# Mutations in an antibody Fv designed against a Methylobacterium antitoxin

The target is an addiction module antitoxin from Methylobacterium.

Target sequence (residues unprefixed): MPLETVPWDIVDSLDTPERVALYLEAVLEEGDPALLAAALGDVARAQGMTQIAKETGLSRETLYRTLSDKGNPQLATLMAVLKSLGLKLTVAPVTGAA

Starting Fv (heavy chain H:, light chain L:, each numbered sequentially): VH: QVQLQESGPGLVKPSETLSLTCTVSGFSIIKHFMHWVRQAPGKGLEWLGVILANVLIEYNTPFTSRLTISVDTSKNQFSLKLSSVTAADTAVYYCARRRRGVLDHWGQGTLVTVSS VL: EIVLTQSPDFQSVTPKEKVTITCRASQSVSNYLHWYQQKPDQSPKLLIKHASTLESGIPSRFSGSGSGTDFTLTINSLEAEDAATYYCQQSVGRLATFGQGTKLEIK

Predicted starting complex, target first:
Amino acid sequence: MPLETVPWDIVDSLDTPERVALYLEAVLEEGDPALLAAALGDVARAQGMTQIAKETGLSRETLYRTLSDKGNPQLATLMAVLKSLGLKLTVAPVTGAA
Amino acid sequence: QVQLQESGPGLVKPSETLSLTCTVSGFSIIKHFMHWVRQAPGKGLEWLGVILANVLIEYNTPFTSRLTISVDTSKNQFSLKLSSVTAADTAVYYCARRRRGVLDHWGQGTLVTVSS
Amino acid sequence: EIVLTQSPDFQSVTPKEKVTITCRASQSVSNYLHWYQQKPDQSPKLLIKHASTLESGIPSRFSGSGSGTDFTLTINSLEAEDAATYYCQQSVGRLATFGQGTKLEIK
Repeated sequence: MPLETVPWDIVDSLDTPERVALYLEAVLEEGDPALLAAALGDVARAQGMTQIAKETGLSRETLYRTLSDKGNPQLATLMAVLKSLGLKLTVAPVTGAA
Repeated sequence: QVQLQESGPGLVKPSETLSLTCTVSGFSIIKHFMHWVRQAPGKGLEWLGVILANVLIEYNTPFTSRLTISVDTSKNQFSLKLSSVTAADTAVYYCARRRRGVLDHWGQGTLVTVSS
Repeated sequence: EIVLTQSPDFQSVTPKEKVTITCRASQSVSNYLHWYQQKPDQSPKLLIKHASTLESGIPSRFSGSGSGTDFTLTINSLEAEDAATYYCQQSVGRLATFGQGTKLEIK
């Protein structure tokens, strides 16, 4: 029996904090700012763009544009979005294993 | 240390389902984008799809109706099923790990022949 | 969909000569373009990442250049062991598509 032919929507998969963390960790490992911006947009859409806009004080238009693969969010915007998502920035040394 | 190993039947009949498993050691597949790539005899490399365990699956467009990629995180394995195969699906199938855009570790590849 | 077109498909080369292989993308991939070497019956091996960065352990006679849509792999002073098929791969987003390959043989 053939499986689903409709493209997978990442937003449907981001339904637990664990999955969100796994997604963002893998994206951060890629080291690509455009991919990170788009991934944060995916997470924001999964949690509700209206609520994120309210908590950050940013317009929905600004969030859609800034959190896309064409966006380049300023650091303050990034930190506000992360805080609204219940996330924080941390740093760790790069391990040699991967 | 890092190892990927493809396994599965080397011969599949036309119209049936090709099924392969990649067994991974030396790192956790839940932390990396994992890919399937194939190569028909004498031909080039063809990307099939990518999985991030429990998060994301994307398929190369020609395969979206026939290809399933799945994962068993408890065994550190991910798998490929390709339905309704024909002779055109005869190829060496590779699993690979993506890191920083590149496929930095590949399995040795396994030949799957589609023949009556 | 991003299509990568390599040139030439095949080249017969002489040891010690300089060899140039090109990869053209149908739309910009920035510097997300990587080069692999594949010898018969082996898995592909990473040579160059992000257009121009040499992978650890790869001889310095290999180099890469380009950005956007036009990329070049160069082998300075070809050695017999460099007879292989070479592929470019792009990594925009989460995808990993390949050029059709360039086969080098030693005369």

No binding measurements enter this document; every structure and outcome is predicted.

## Design 1: H:His32Gly

Is H:His32Gly expected to enhance or reduce affinity?

Result: It is expected to do neither. The CDR-H1 histidine only grazes target Ala98, and glycine only grazes Ala26, so there appears to be little to lose. The starting Fv remains the parent sequence.

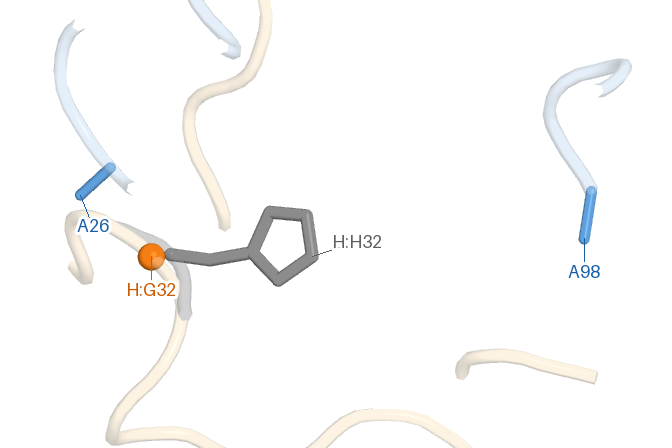
H:His32Gly with target Ala26 and Ala98, showing the old side chain in gray, the new in orange and target residues in blue. The close-ups each come from a single predicted structure, whose polar contacts are dashed; some don't hold up in repeat predictions, and the text doesn't count them.

## Design 2: H:Arg99Lys

What change in predicted affinity results from H:Arg99Lys?

Result: Predicted affinity holds steady. The CDR-H3 arginine forms a salt bridge with target Glu29, whereas the shorter lysine merely brushes Glu30. That bridge seems to contribute little, and the parent sequence stands.

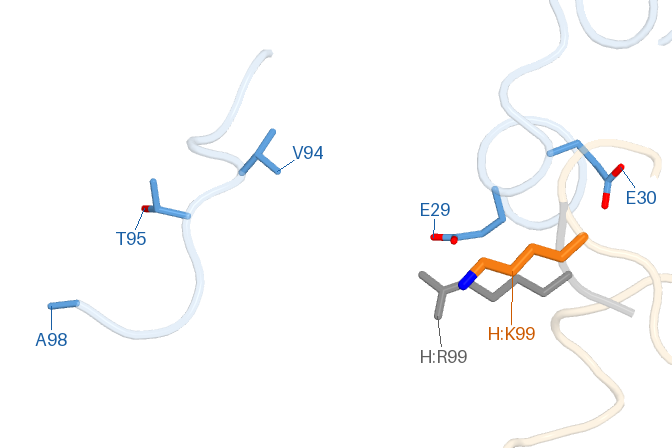
H:Arg99Lys with target Glu29, Glu30 and Ala98.

## Design 3: H:Arg100Lys/L:Gly93Asp

In which direction does modelled binding move with H:Arg100Lys/L:Gly93Asp?

Result: Nowhere; the prediction stays flat. In CDR-H3, lysine hydrogen-bonds to target Glu30 through its backbone, as arginine does. In CDR-L3, aspartate and glycine alike hardly reach Leu35. New packing of H:Val55 against Leu22 and H:Leu56 against Trp8 brings no net gain, and neither mutation is kept.

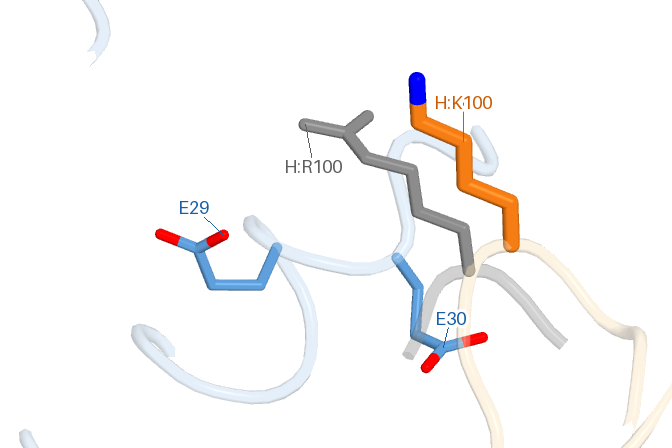
H:Arg100Lys with target Glu29 and Glu30.

## Design 4: L:Tyr32Phe

Does L:Tyr32Phe build on or undermine the parent sequence's predicted binding?

Result: Neither; it keeps pace. Removing the hydroxyl in CDR-L1 costs a hydrogen bond to target Asp32, but the ring still rests against that residue. The hydroxyl looks dispensable, though tyrosine stays in the parent sequence.

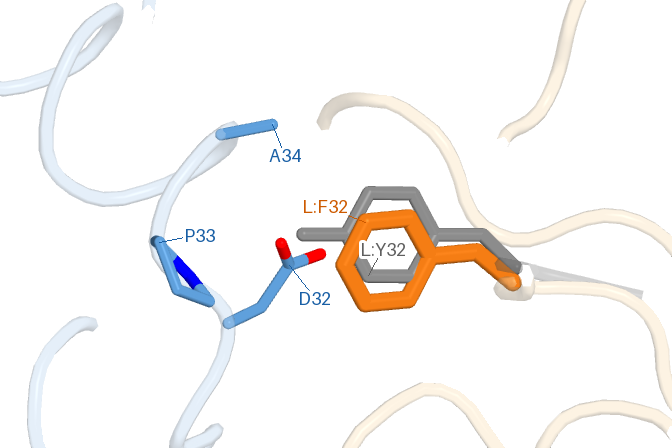
L:Tyr32Phe with target Asp32, Pro33 and Ala34, the old binder superimposed on the new pose.

## Design 5: H:Arg98Gln

Does H:Arg98Gln weaken or strengthen the binder's predicted grip?

Result: Neither; the computed grip is essentially unchanged. The CDR-H3 arginine lies against target Glu30 and forms a salt bridge with it. The glutamine variant cannot be placed reliably, so contacts cannot explain the tie. Arginine is retained.

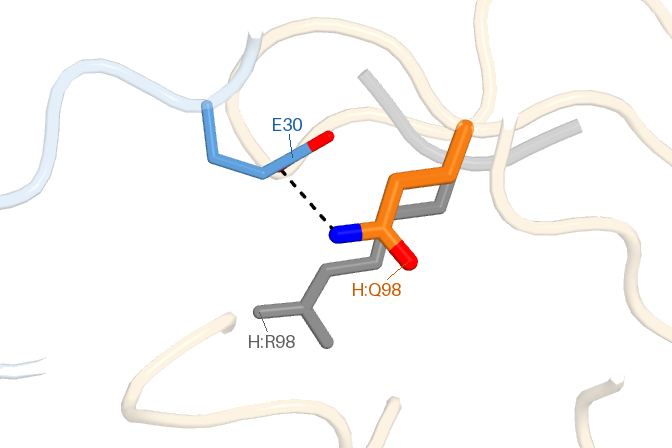
H:Arg98Gln with target Glu30.

## Design 6: H:Asn54Asp

If the parent sequence acquires H:Asn54Asp, which way is binding expected to move?

Result: Upward. In CDR-H2, asparagine makes a backbone hydrogen bond to target Arg19, while aspartate forms a salt bridge with it. Placing a negative charge beside this helical arginine, with almost no change in size, probably explains the gain. H:Arg100 also settles against Glu30. This design becomes the parent sequence.

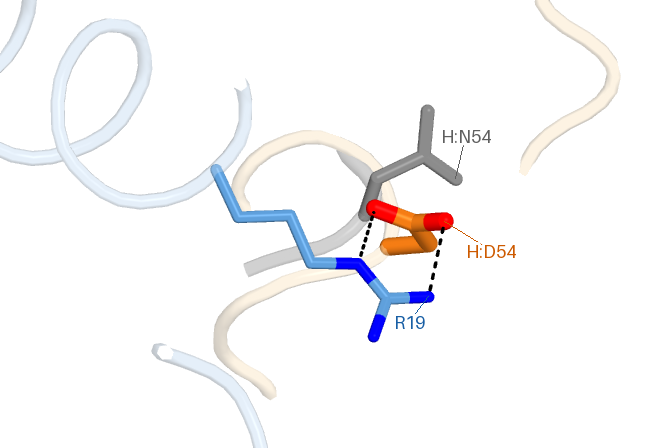
H:Asn54Asp with target Arg19.

## Design 7: H:Arg98Ile

Is H:Arg98Ile expected to enhance or reduce affinity?

Result: It is expected to reduce it. Isoleucine scarcely reaches target Glu30, giving up arginine's packing and salt bridge, and a new hydrogen bond from H:Arg99 to the backbone of target Ala98 does not compensate. Since neutral glutamine ties, the trouble may be a short, nonpolar side chain facing an acid, rather than lost charge alone. Arginine stays.

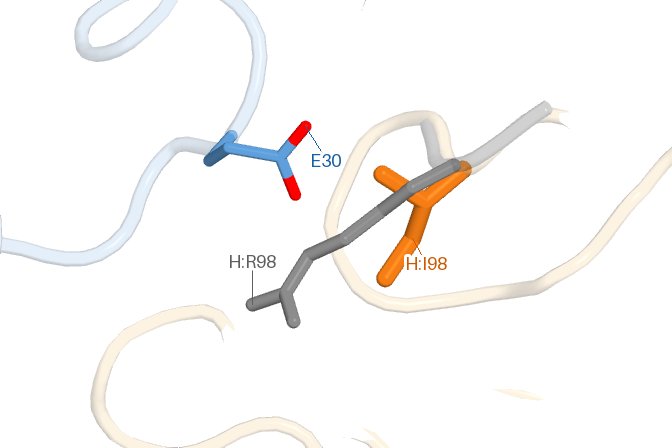
H:Arg98Ile with target Glu30.

## Design 8: L:Arg94Tyr

How does predicted affinity change with L:Arg94Tyr?

Result: Predicted affinity rises. Both CDR-L3 residues hydrogen-bond to target Tyr23, but tyrosine also packs against Tyr23 while lying on Leu35. An uncharged ring plausibly suits this largely hydrophobic, helical surface better than arginine does. Elsewhere, H:Leu52 and H:Ala53 gain contact with Leu22. The mutation joins the parent sequence.

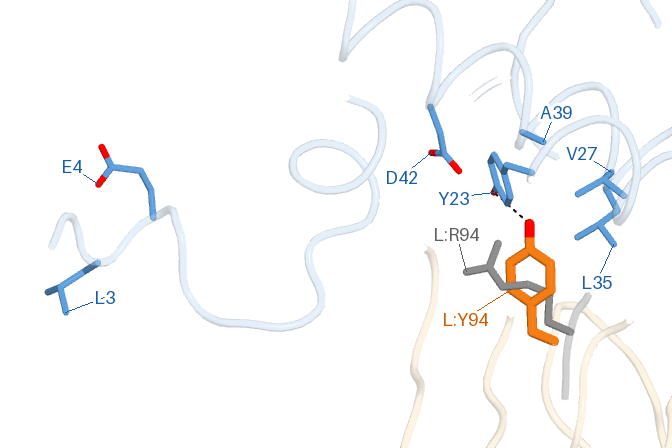
L:Arg94Tyr with target Tyr23, Val27, Leu35 and Ala39.

## Design 9: H:Arg100Lys

In which direction does modelled binding move with H:Arg100Lys alone?

Result: Nowhere; the prediction is level. Lysine preserves arginine's backbone hydrogen bond and packing with target Glu30, and adds a hydrogen bond to the Glu29 backbone. The two long, positive side chains seem interchangeable here, and the parent sequence is unchanged.

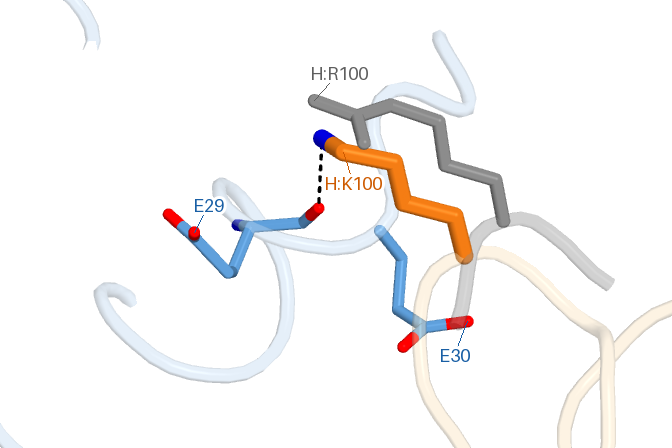
H:Arg100Lys with target Glu29 and Glu30.

## Design 10: L:Tyr94Trp

Does L:Tyr94Trp build on or undermine the parent sequence's predicted binding?

Result: It undermines it. Tryptophan lies against target Val27, Glu30 and Leu35, but loses both the hydrogen bond and the packing with Tyr23. The larger double ring may be unable to sit where tyrosine does. Tyrosine is kept.

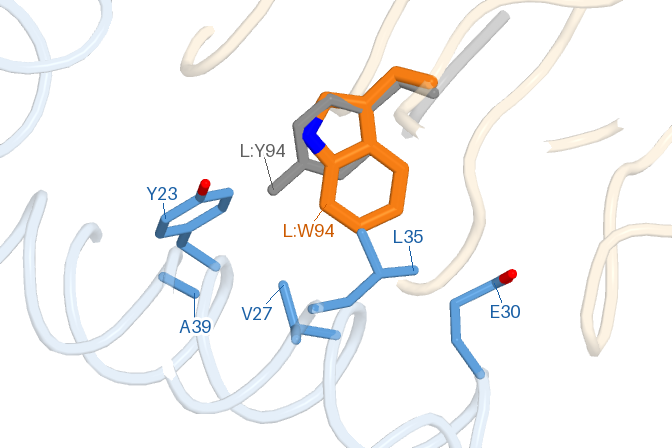
L:Tyr94Trp with target Tyr23, Val27, Glu30 and Leu35.

## Design 11: H:Arg98Lys/L:Tyr94Asp

Does H:Arg98Lys/L:Tyr94Asp weaken or strengthen the predicted grip?

Result: It weakens it greatly. In the parent sequence, H:Arg98 pairs with target Glu30 and L:Tyr94 covers Tyr23 and Leu35. The variant's arrangement is too uncertain to assign contacts. A small acid would probably suit that hydrophobic patch poorly, but the two mutations' effects cannot be separated. Both are dropped.

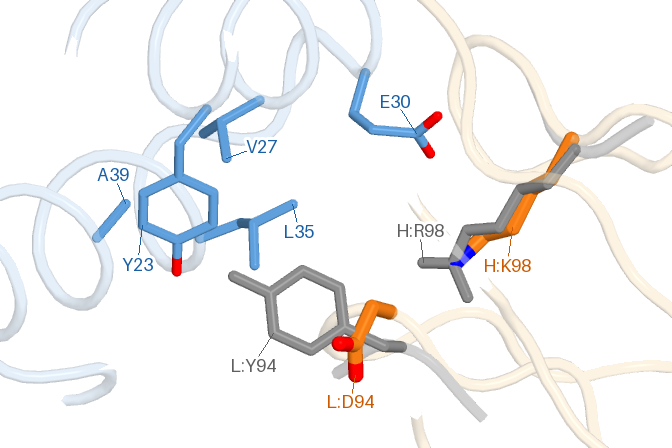
H:Arg98Lys/L:Tyr94Asp with target Tyr23, Val27, Glu30 and Leu35.

## Design 12: H:Arg100Asn/L:Tyr94Met

If the parent sequence acquires H:Arg100Asn/L:Tyr94Met, which way is binding expected to move?

Result: Downward. The shorter asparagine keeps the backbone hydrogen bond to target Glu30 but no longer packs there. Methionine still meets Leu35 but lets go of Tyr23. Either loss could account for the decline, and neither mutation is carried forward.

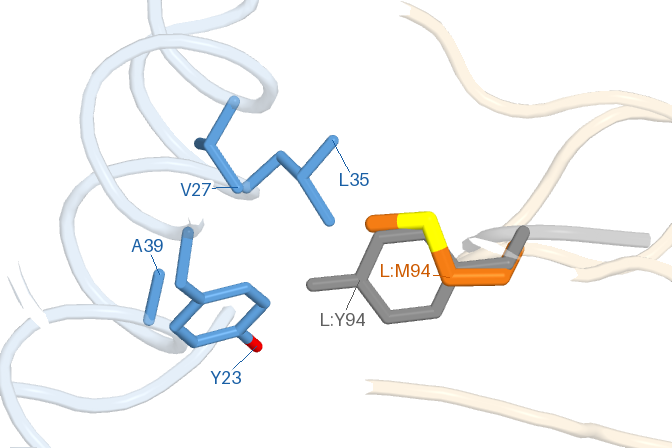
L:Tyr94Met with target Tyr23, Val27, Leu35 and Ala39.

## Design 13: H:Arg99Tyr/H:Gly101Lys

Is H:Arg99Tyr/H:Gly101Lys expected to enhance or reduce affinity?

Result: It is expected to enhance it. In CDR-H3, tyrosine trades the salt bridge with target Glu29 for a hydrogen bond and packing. Lysine keeps glycine's backbone hydrogen bond to Glu30, lies along Glu30 and Asp32, and forms a salt bridge with Asp32, while H:Arg100 stops packing against Glu30. A long, positive side chain should suit this acidic stretch, although this design alone cannot assign the credit. Both mutations enter the parent sequence.

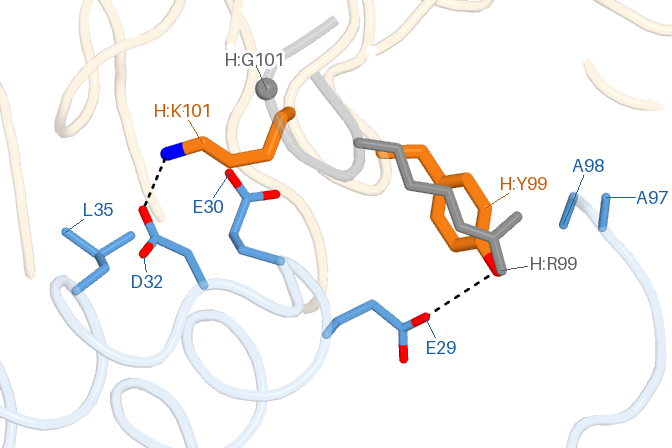
H:Arg99Tyr/H:Gly101Lys with target Glu29, Glu30 and Asp32.

## Design 14: H:Val55Leu/H:Arg100Trp

What happens to predicted affinity with H:Val55Leu/H:Arg100Trp?

Result: Predicted affinity falls. In CDR-H2, valine makes backbone hydrogen bonds to target Trp8 and Ser13 and rests against Arg19 and Tyr23. Leucine adds packing with Ser13 and Leu22 but loses the Trp8 bond, and H:Leu52 and H:Ala53 come away from Leu22, which suggests crowding. Tryptophan lies on Glu30 and Gly31 without arginine's backbone bond to Glu30. Either mutation may be responsible, and neither is kept.

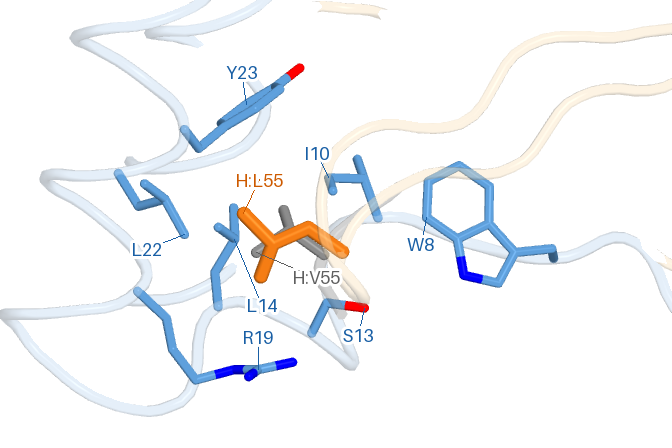
H:Val55Leu with target Trp8, Ser13, Arg19, Leu22 and Tyr23.

## Design 15: L:Ser30Gly/L:Tyr94Phe

In which direction does modelled binding move with L:Ser30Gly/L:Tyr94Phe?

Result: Nowhere; the prediction stays flat. The CDR-L1 position makes no consistent target contact as serine or glycine. Phenylalanine loses the hydrogen bond to target Tyr23 but retains tyrosine's packing against Tyr23, Val27 and Leu35, suggesting that the ring matters more than its hydroxyl. The parent sequence stands.

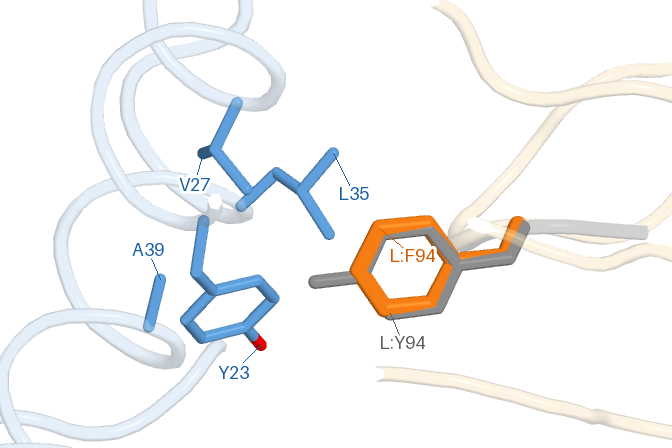
L:Tyr94Phe with target Tyr23, Val27, Leu35 and Ala39.

## Design 16: H:Tyr99Arg

Does H:Tyr99Arg build on or undermine the parent sequence's predicted binding?

Result: Neither; it keeps pace. The salt bridge with target Glu29 returns in place of tyrosine's hydrogen bond and packing. Because this undoes half of Design 13 at no evident cost, H:Gly101Lys is the likely source of that gain. Tyrosine remains.

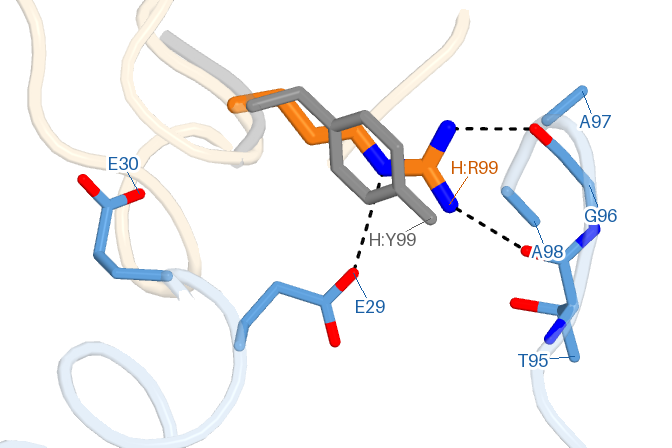
H:Tyr99Arg with target Glu29, Glu30, Ala97 and Ala98.

## Design 17: L:Gly93Tyr

Does L:Gly93Tyr weaken or strengthen the predicted grip?

Result: It weakens it. Glycine only skims target Leu35, whereas tyrosine hydrogen-bonds to and packs against Asp69, outside the main site. These added contacts do not explain the loss. Since aspartate is tolerated here in Design 3, the ring's bulk may be the problem. Glycine stays.

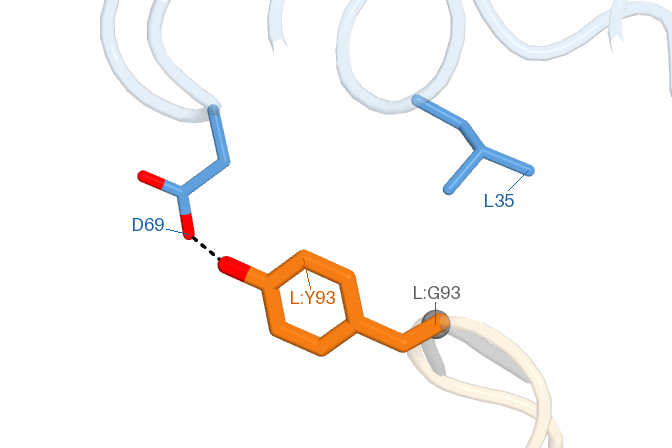
L:Gly93Tyr with target Leu35 and Asp69.

## Design 18: H:Val55His

If the parent sequence acquires H:Val55His, which way is binding expected to move?

Result: Sharply downward. Histidine keeps the backbone bond to target Ser13 and packs against Ser13 and Arg19, but loses valine's Trp8 bond and Tyr23 packing. H:Leu52 and H:Ala53 leave Leu22, as in the leucine design. A larger, more polar side chain probably unseats this part of CDR-H2. Valine is retained.

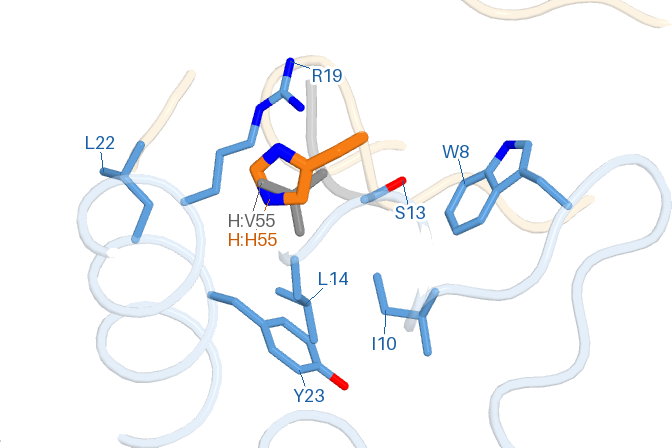
H:Val55His with target Trp8, Ser13, Arg19, Leu22 and Tyr23.

## Which design ranks highest overall?

Design 13 does, with predicted binding far better than that of the starting Fv. It carries H:Asn54Asp/H:Arg99Tyr/H:Gly101Lys/L:Arg94Tyr, and its interface is modelled with confidence.

Final sequence: VH: QVQLQESGPGLVKPSETLSLTCTVSGFSIIKHFMHWVRQAPGKGLEWLGVILADVLIEYNTPFTSRLTISVDTSKNQFSLKLSSVTAADTAVYYCARRYRKVLDHWGQGTLVTVSS VL: EIVLTQSPDFQSVTPKEKVTITCRASQSVSNYLHWYQQKPDQSPKLLIKHASTLESGIPSRFSGSGSGTDFTLTINSLEAEDAATYYCQQSVGYLATFGQGTKLEIK

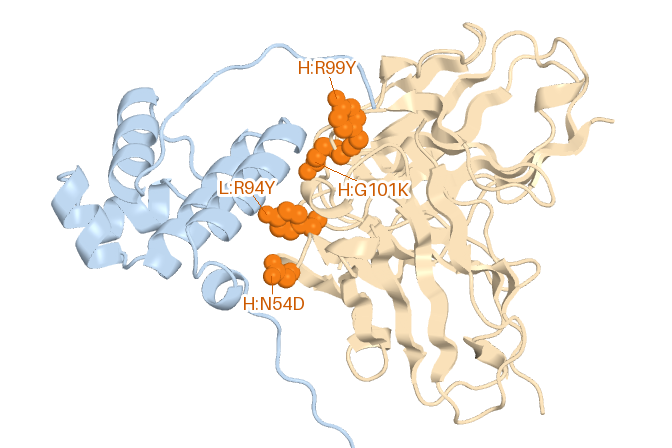
The whole final complex, with the target pale blue, the binder pale orange and side chains that differ from the start as orange spheres.

## What does this target want from a binder?

The predictions favor complementary charge in two places. Target Arg19 is best met by an acid, H:Asp54. The acidic stretch of Glu29, Glu30 and Asp32, where a helix runs into a loop, suits long, positive side chains: H:Lys101 at Asp32 and, less certainly, H:Arg98 at Glu30. There is more freedom at H:99, which accepts arginine, lysine or tyrosine, and at H:100, which accepts arginine or lysine.

Around target Tyr23, the predictions favor a close fit. L:94 does best with a single aromatic ring, tyrosine or phenylalanine, against Tyr23, Val27 and Leu35. H:55 does best with compact valine, its backbone bonded to Trp8 and Ser13 and its neighbors H:Leu52 and H:Ala53 seated on Leu22. The ring at L:32 covers Asp32 with or without a hydroxyl. H:Ile30, H:Phe33, H:Leu56 and H:Ile57 add packing, and H:Arg97 bonds to the backbone of target Ala98, though none of these five is varied.

The predictions argue against isoleucine at H:98, larger residues at H:55, tyrosine at L:93, and replacements at L:94 that abandon Tyr23. A new contact does not by itself raise predicted affinity, so each mutation is best judged together with what its neighbors gain or lose.